Nanobody substitutions against an Aspergillaceae tautomerase cis-CaaD-like domain-containing protein

The site on this tautomerase cis-CaaD-like domain-containing protein posed a mixed chemical problem. Nonpolar side chains and exposed backbone lay beside both acidic and basic residues, so a binder had to cover greasy surface while accommodating opposite charges. All structures and binding outcomes described here were computed rather than measured.

Target sequence: MSYPVYTTEEIGERNHIAIYIETVPDAAPQAIRGRLYHVVGTILMGMTYAPRDTPDPETIPGHVPGSKKKIATIAKDDLIRFEQECCEVVPPPTAQVTISGKRLDPSKPLYRCGGWIEDVKKMAFEKGIFKDEK

Starting nanobody (VHH) sequence: EVQLVESGGGVVQPGRSLRLSCAASGFTIRDYAMSWVRQAPGKGLEWIGDIYYGGRTYYNPSLKSLVTISRDDSTNTLYLQMNSLRAEDTAIYYCAKASGLFGEDIDLWGKGTLVTVSS

Backbone model:
């Protein structure tokens, strides 16, 4: 049994990006329908990996219309691998600015939720956990 | 005027509990991620925890058994409950507003409230 994998966005200054895996596709959209994978927090204090069960992201206030994009499928047996071998392995963004907003290392681009999601996606595809659509 | 004002600090004996308040004006706290941060004398900033627009909270793992963040949307006020206070909890406590529902930047700080834990 396989589940669809999506990226999805919530409104923010840079929009917030997450991975959503729809594990209960027959549930009503307002009921728990899948699991969301993302990091939350700030680049002042560092960000935290914060997965959660969720209704369909399209039903949640702040969802960016049209941003739910299917990117892969995942086998049911690979869900724990995705969490343990990808999400929990890629370090969340660290503290990168001072309290006044000055970069700790001006030569480096800031690493935020989008970067973490890209790194997790790449790892999941490399390990054969995320599979391309046919 | 957009501001955050912390209150409830003071001198408290070890082992007691304390509840700090952060009153927001000029914006609706429900629409933003909100944080509690502290700074002990001679140390850097220490993240305590965040609360997000759906009421979800995340805590510094070293503090999560000792603190609770909540908010009251009807009074536009953020709270920090601290239990079993120790001398090392002596610090200036700040509330902070992120830039949006999932803002990754802090764009408003309170002035802080001093908590001194002393026998």
């Amino acid at each position: 049994m396989s589940y669809p994998v999506y990226t999805t966005e919530e409104i923010g200054e840079r929009n917030h990006i997450a991975i959503y895996i729809e594990t209960v596709p027959d549930a009503a959209p307002q009921a728990i329908r899948g699991r969301l994978y993302h990091v939350v927090g700030t680049i002042l204090m560092g960000m935290t990996y914060a997965p959660r069960d969720t209704p369909d992201p399209e039903t949640i206030p702040g969802h960016v219309p049209g941003s739910k994009k299917k990117i892969a499928t995942i086998a049911k047996d690979d869900l724990i691998r995705f969490e343990q071998e990808c999400c929990e392995v890629v370090p969340p963004p660290t503290a990168q600015v001072t309290i006044s907003g000055k970069r700790l290392d001006p030569s480096k681009p800031l690493y935020r939720c989008g970067g973490w999601i890209e790194d997790v996606k790449k790892m999941a595809f490399e390990k054969g956990i995320f599979k391309d659509e046919k | 005027e957009v501001q955050l004002v912390e209150s409830g600090g003071g001198v408290v004996q070890p082992g007691r509990s304390l509840r700090l308040s952060c009153a927001a004006s000029g914006f609706t706290i429900r629409d933003y991620a909100m944080s509690w941060v502290r700074q002990a004398p001679g140390k850097g900033l220490e993240w305590i925890g965040d609360i997000y627009y759906g009421g979800r909270t995340y805590y510094n793992p070293s503090l999560k058994s000792l603190v609770t963040i909540s908010r009251d949307d009807s009074t536009n006020t953020l709270y920090l409950q601290m239990n079993s206070l120790r001398a090392e909890d002596t610090a200036i406590y700040y509330c902070a507003k992120a830039s949006g529902l999932f803002g990754e930047d802090i764009d408003l700080w309170g002035k802080g409230t001093l908590v001194t834990v002393s026998s």

Residues were numbered sequentially along each chain, without an antibody numbering scheme. In the starting model, the binder's CDR2 and CDR3 loops met the surface around target V40 and G41, while its framework covered target L44, M45 and I99. Each candidate was compared with the parent sequence, meaning the best design up to that point.

Candidate 1. Upon Y52A, Y53F and L101I, the complex was predicted to form far less readily. In CDR2, binder Y52 had rested on target V40 and hydrogen-bonded to the G41 backbone, while Y53 lay against target I60. In CDR3, L101 had only grazed target I11. The candidate could not be placed reliably. Removing the ring at position 52 was a plausible cost, but was not tested alone here.

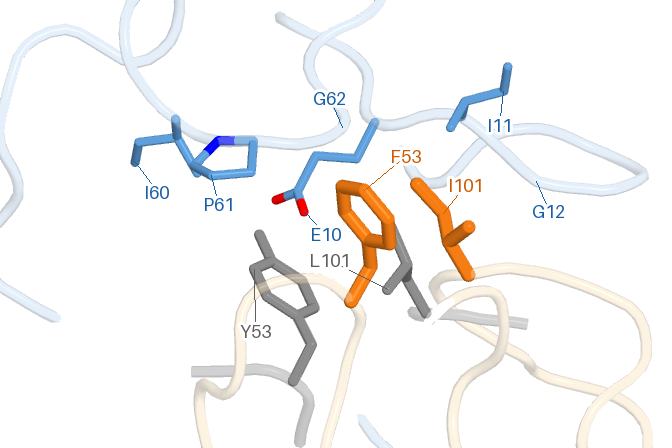
L101I and Y53F near target I11, I60 and P61, with old side chains gray, new ones orange and target residues blue. Throughout, dashed lines are the polar contacts of just the one model drawn; some don't hold up in repeat predictions, and the text doesn't count them.

Candidate 2. If Y52N, Y53L and L101F were introduced, binding was expected to weaken sharply. No dependable binding arrangement emerged. Both CDR2 tyrosines had lost their rings, and a new ring at the lightly engaged position 101 apparently did not compensate.

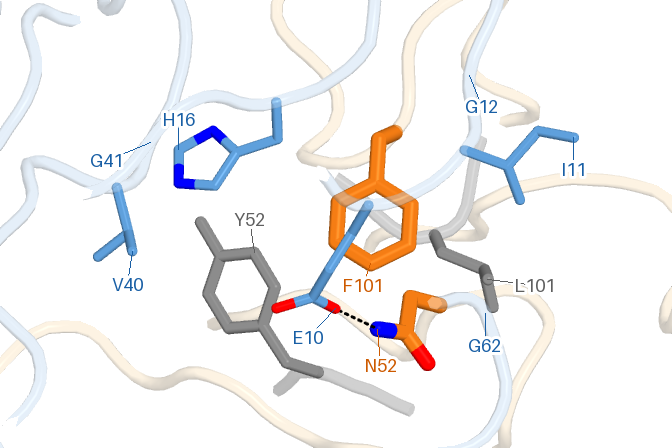
L101F and Y52N with target I11, V40 and G41.

Candidate 3. With Y52T, Y58N and S99G, the binder's predicted hold on the target loosened. Besides the Y52 contacts, these substitutions put at risk the packing of CDR2 Y58 against target V40 and A50, and a hydrogen bond from CDR3 S99 to target E13. The new geometry was uncertain, and the starting design remained the parent sequence.

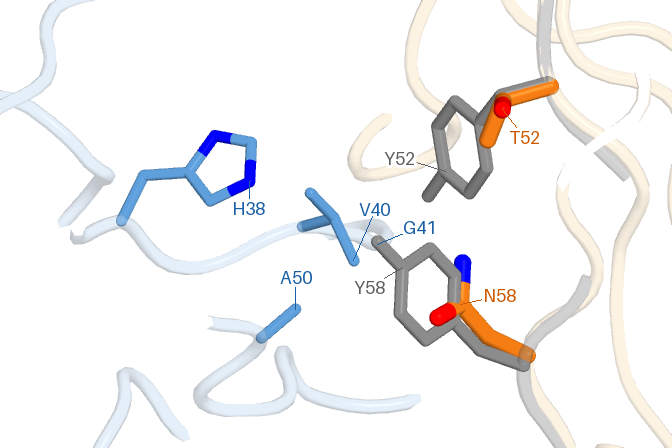
Y58N and Y52T, laid onto the earlier design's pose, near target V40, G41 and A50.

Candidate 4. The model indicated that E104S weakened the interface. This CDR3 glutamate had formed a salt bridge with target R112, hydrogen-bonded to the C113 backbone and packed against M47, R112 and C113. Its own backbone had paired with that of target I43. Serine made only a backbone hydrogen bond to target G41, probably because it lacked the reach and charge of glutamate.

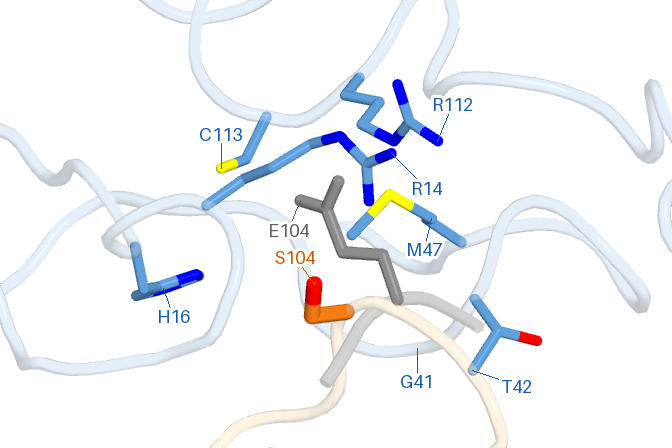
E104S among target G41, M47, R112 and C113.

Candidate 5. Upon E104L, the modelled complex formed much less readily. Leucine offered nonpolar bulk but no carboxylate for target R112 or the C113 backbone, and the binder found no convincing position. Together with the serine result, this suggested that the site needed the polar end of glutamate, so E104 stayed.

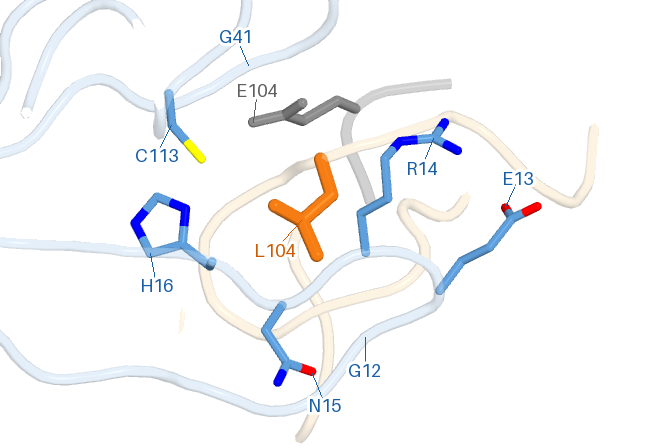
E104L near target R14, H16, G41 and C113.

Candidate 6. If Y52F, R56I and F102Y were introduced, binding was expected to improve. Binder F52 lost the hydrogen bond to target G41 but packed against V40 and G41. In CDR2, I56 removed a positive charge that had sat close to target R52. In CDR3, Y102 kept the ring's contacts with target E10, H16, H38 and V40, adding a hydrogen bond to R52 and a backbone bond to G41. Binder L45 lost contact with target M45. Relief of charge repulsion may have helped, though no substitution was isolated. All three entered the parent sequence.

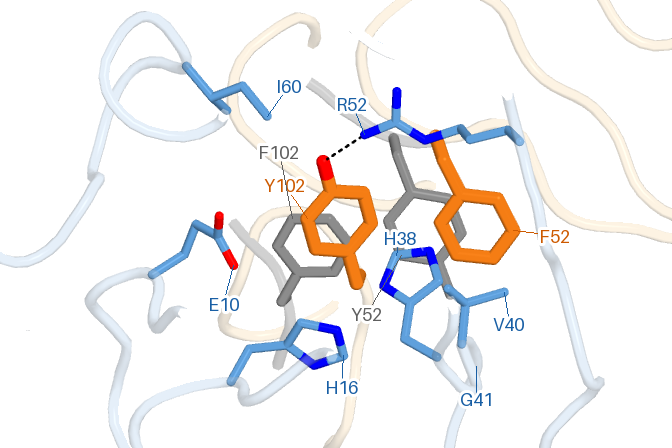
F102Y and Y52F with target E10, H16, H38, V40, G41 and R52.

Candidate 7. With A98H, the computed hold on the target tightened. Alanine at this CDR3 position had made no lasting contact, whereas histidine reached target G41 and T42, probably filling unused space. The gain came despite lost contacts between binder F52 and target G41, binder Y58 and target T48, and the backbones of binder Y102 and target G41. H98 was carried forward.

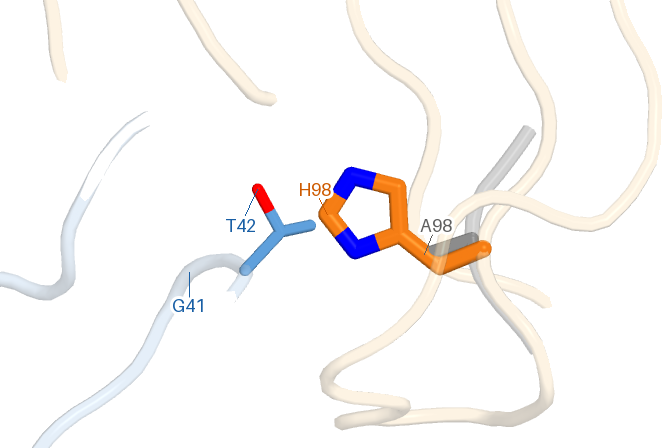
A98H beside target G41 and T42.

Candidate 8. According to the model, Y58V, S99D and Y102F strengthened the interface. Binder V58 met target T48 in place of V40 and A50. Binder D99 packed against target E13, which serine had by then only brushed. F102 gave up the hydrogen bond to target R52 but kept its ring contacts, and binder Y53 regained target I60. These contacts did not readily explain the gain, particularly with two acidic residues now adjacent. This candidate became the parent sequence.

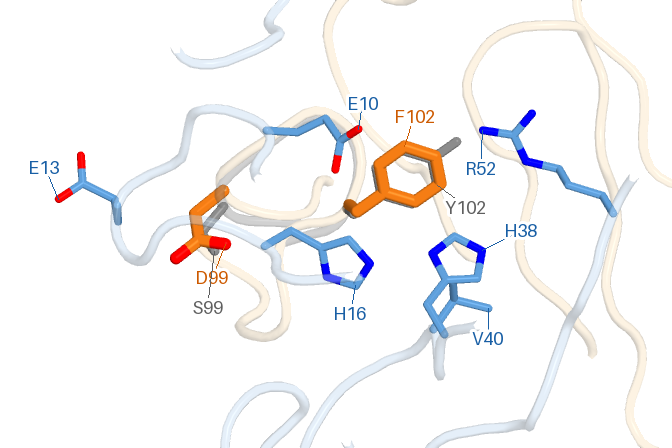
Y102F and S99D with target E10, E13, H16, H38 and V40.

Candidate 9. Upon D99A, F102E and D105T, the complex was predicted to form far less readily. No reliable structure resulted. Glutamate replaced a well-packed ring with a negative charge where target E10 had been a neighbor, threonine could not reproduce the salt bridge from CDR3 D105 to target R112, and alanine offered less to target E13. Any of these could have contributed.

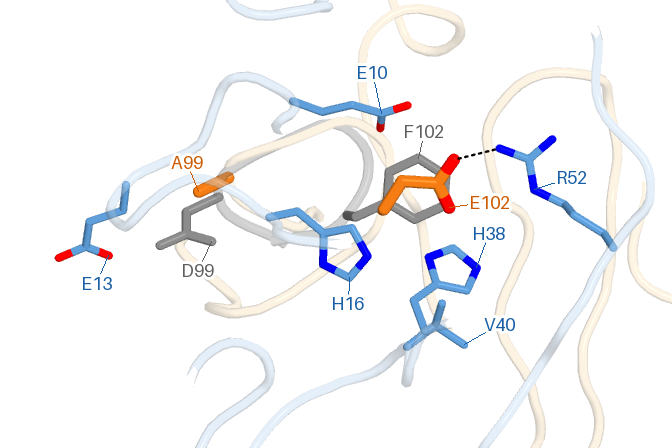
F102E and D99A near target E10, E13, H16 and H38.

Candidate 10. If F52A was introduced, binding was expected to weaken. Phenylalanine had covered target V40, while alanine made no persistent contact. This single substitution supported the inference that nonpolar packing at binder position 52 mattered even without a hydroxyl group.

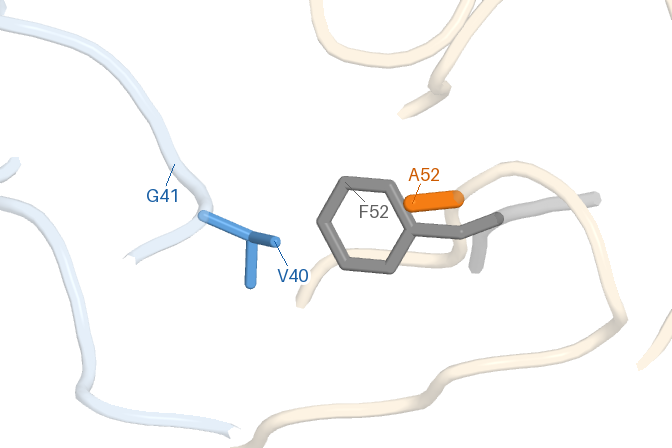
F52A beside target V40 and G41.

Candidate 11. With F102W, D105F and I106Y, the predicted hold loosened greatly. Binder W102 kept the old ring contacts, reached target R52 and hydrogen-bonded to E10 and the G41 backbone. CDR3 Y106 extended from target T42 onto L44 and M45. F105 lay against target I43, but the salt bridge to R112 was gone. That loss, or the added bulk, may have outweighed the new contacts.

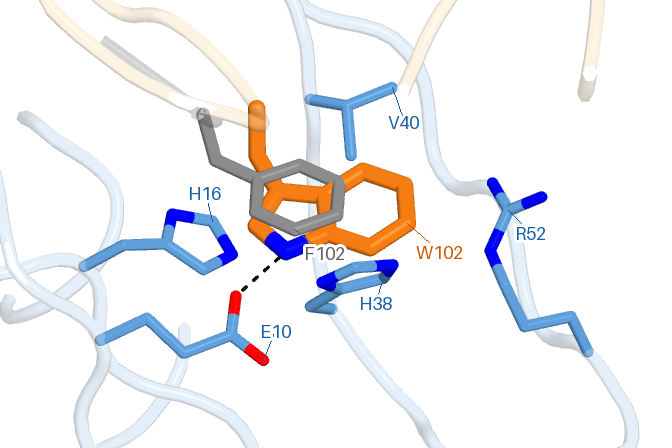
F102W among target E10, H16, H38, V40 and R52.

Candidate 12. The model indicated that L101R, G103P and D105E severely weakened the interface. Binder L101 had skimmed target I11, P61 and G62, and CDR3 G103 had passed lightly over target G41 and T42. The new contacts could not be trusted. Proline may have restricted the loop, and glutamate, though still acidic, may have been too long to pair well with target R112.

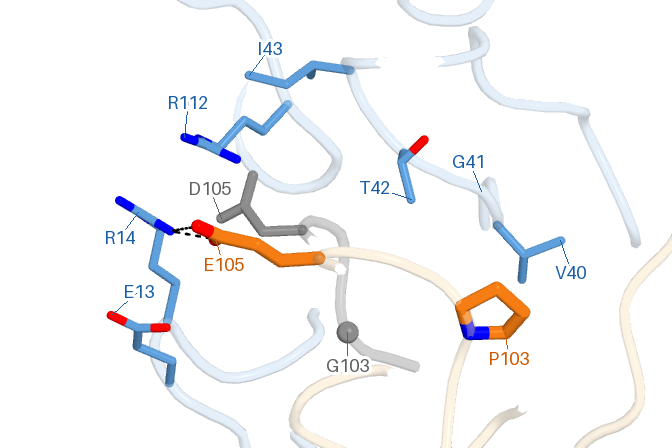
D105E and G103P near target G41, T42 and R112.

Candidate 13. Upon F52E, F102S and G103T, the modelled complex formed much less readily. The binder had no well-defined placement. Both rings that had met target V40 were replaced by polar side chains, which probably left that nonpolar surface poorly covered. The effect of losing glycine could not be separated out.

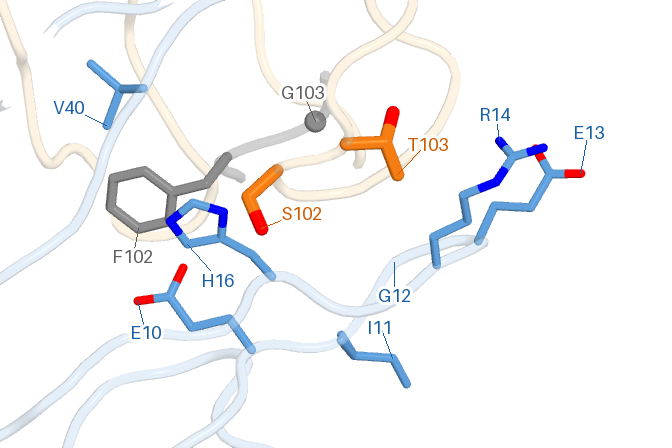
F102S and G103T near target E10, H16 and V40.

Candidate 14. If D50G, L101N and G103K were introduced, binding was expected to fall steeply. CDR2 D50 had only brushed target G41, and the other two residues had also made marginal contact, so lost packing explained little. With no credible arrangement to inspect, a disturbed loop shape or crowding by lysine remained conjecture.

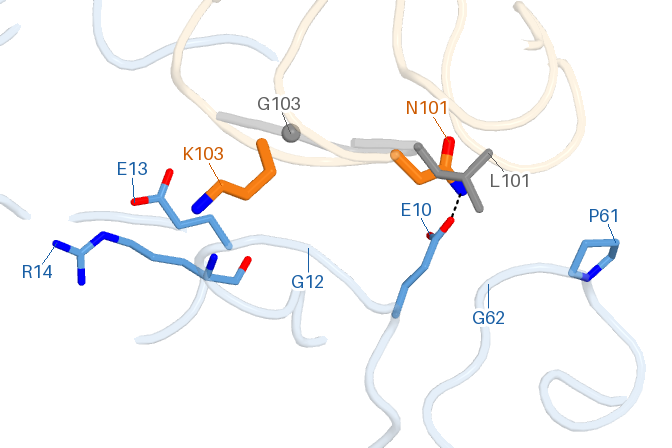
G103K and L101N near target E13, R14, P61 and G62.

Candidate 15. With D50Y, the computed hold on the target loosened. Tyrosine pressed against target G41 more fully than aspartate had, but binder H98 lost target T42 and binder F102 lost target V40. The larger ring appeared to gain its contact at the expense of CDR3.

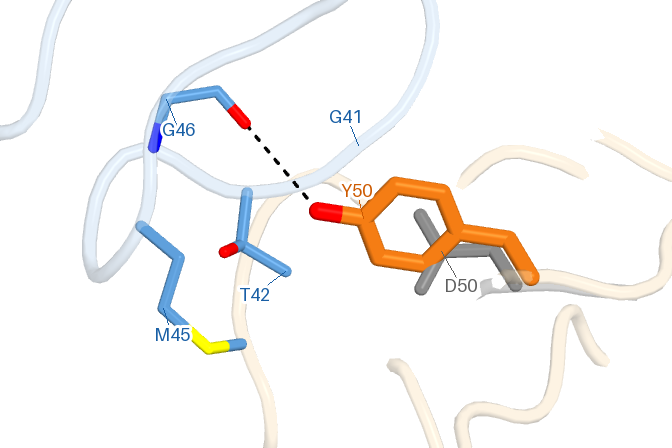
D50Y beside target G41, T42 and M45.

Candidate 16. According to the model, F52Y, H98A and D99S greatly weakened the interface. These reversions restored the hydrogen bond from binder Y52 to target G41 but gave up packing against target T42 and E13. Binder L101 gained target E10 and F102 gained a backbone bond to target G41, while binder D105 came near the like-charged target E13. The added hydrogen bonds apparently did not offset the costs.

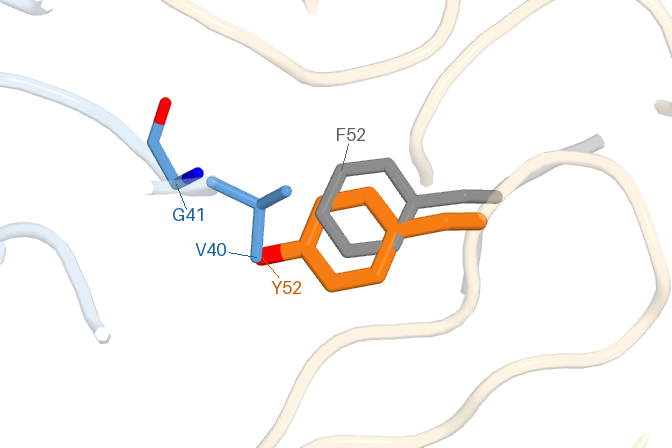
F52Y beside target V40 and G41.

Candidate 17. Upon F52Y, H98A and F102Y, the complex was predicted to form far less readily. Both tyrosine residues hydrogen-bonded to the target G41 backbone, Y102 also bonded to target R52, and L101 met target E10. A98 again lost target T42. Candidate 7 made the missing histidine a likely cause, although F52Y was also shared with candidate 16.

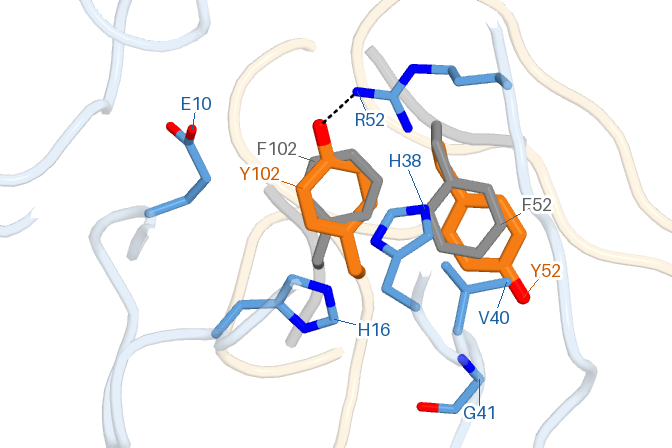
F102Y and F52Y with target H38, V40, G41 and R52.

Candidate 18. If Y53I, G100N and E104L were introduced, binding was expected to weaken sharply. Binder Y53 had covered target I60 and P61, and CDR3 G100 had grazed target I11 and G12. No trustworthy complex emerged. E104L alone had caused a large predicted loss in candidate 5, so little could be inferred about the other substitutions.

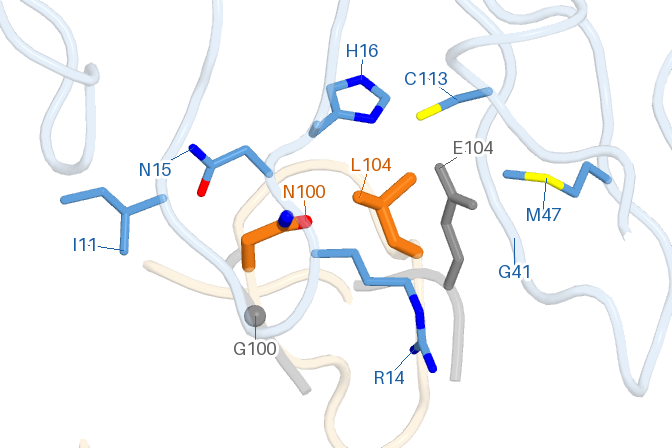
E104L and G100N near target I11, M47 and C113.

The best design was candidate 8, which carried Y52F, R56I, Y58V, A98H and S99D relative to the start. It was predicted to bind far better than the starting nanobody, and its interface was modelled with confidence.

Final sequence: EVQLVESGGGVVQPGRSLRLSCAASGFTIRDYAMSWVRQAPGKGLEWIGDIFYGGITVYNPSLKSLVTISRDDSTNTLYLQMNSLRAEDTAIYYCAKHDGLFGEDIDLWGKGTLVTVSS

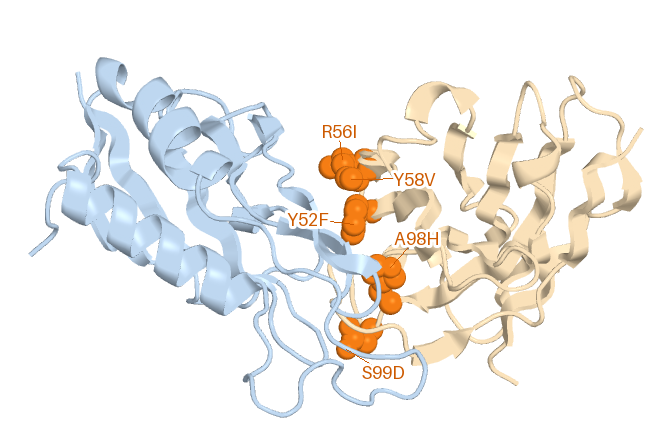
The whole final complex, with the target pale blue, the binder pale orange and side chains that differ from the start as orange spheres.

Overall, the predictions favored aromatic packing next to an acidic anchor. The packing came from binder F52 on target V40 and binder F102 against target E10, H16, H38 and V40, where tyrosine also fitted. The anchor was binder E104, which engaged target R112 and the I43 and C113 backbones, with binder D105 also pairing with R112. Histidine was preferred to alanine at binder position 98, over target T42. Uncharged I56 beside target R52, V58 on target T48 and D99 on target E13 were favored only within combinations. Binder Y53 on target I60 and P61, and the hydrophobic framework residues L45, W47 and W109 over target L44, M45 and I99, completed the interface.

The predictions disfavored removing the ring at binder position 52, neutralizing E104 or placing a bulky ring at position 50. Candidates that lost the ring at 102 or replaced G103 or D105 also fared poorly, though always with other substitutions present. Extra hydrogen bonds or larger side chains brought no predicted gain when they came at the cost of the H98 packing or a salt bridge to target R112.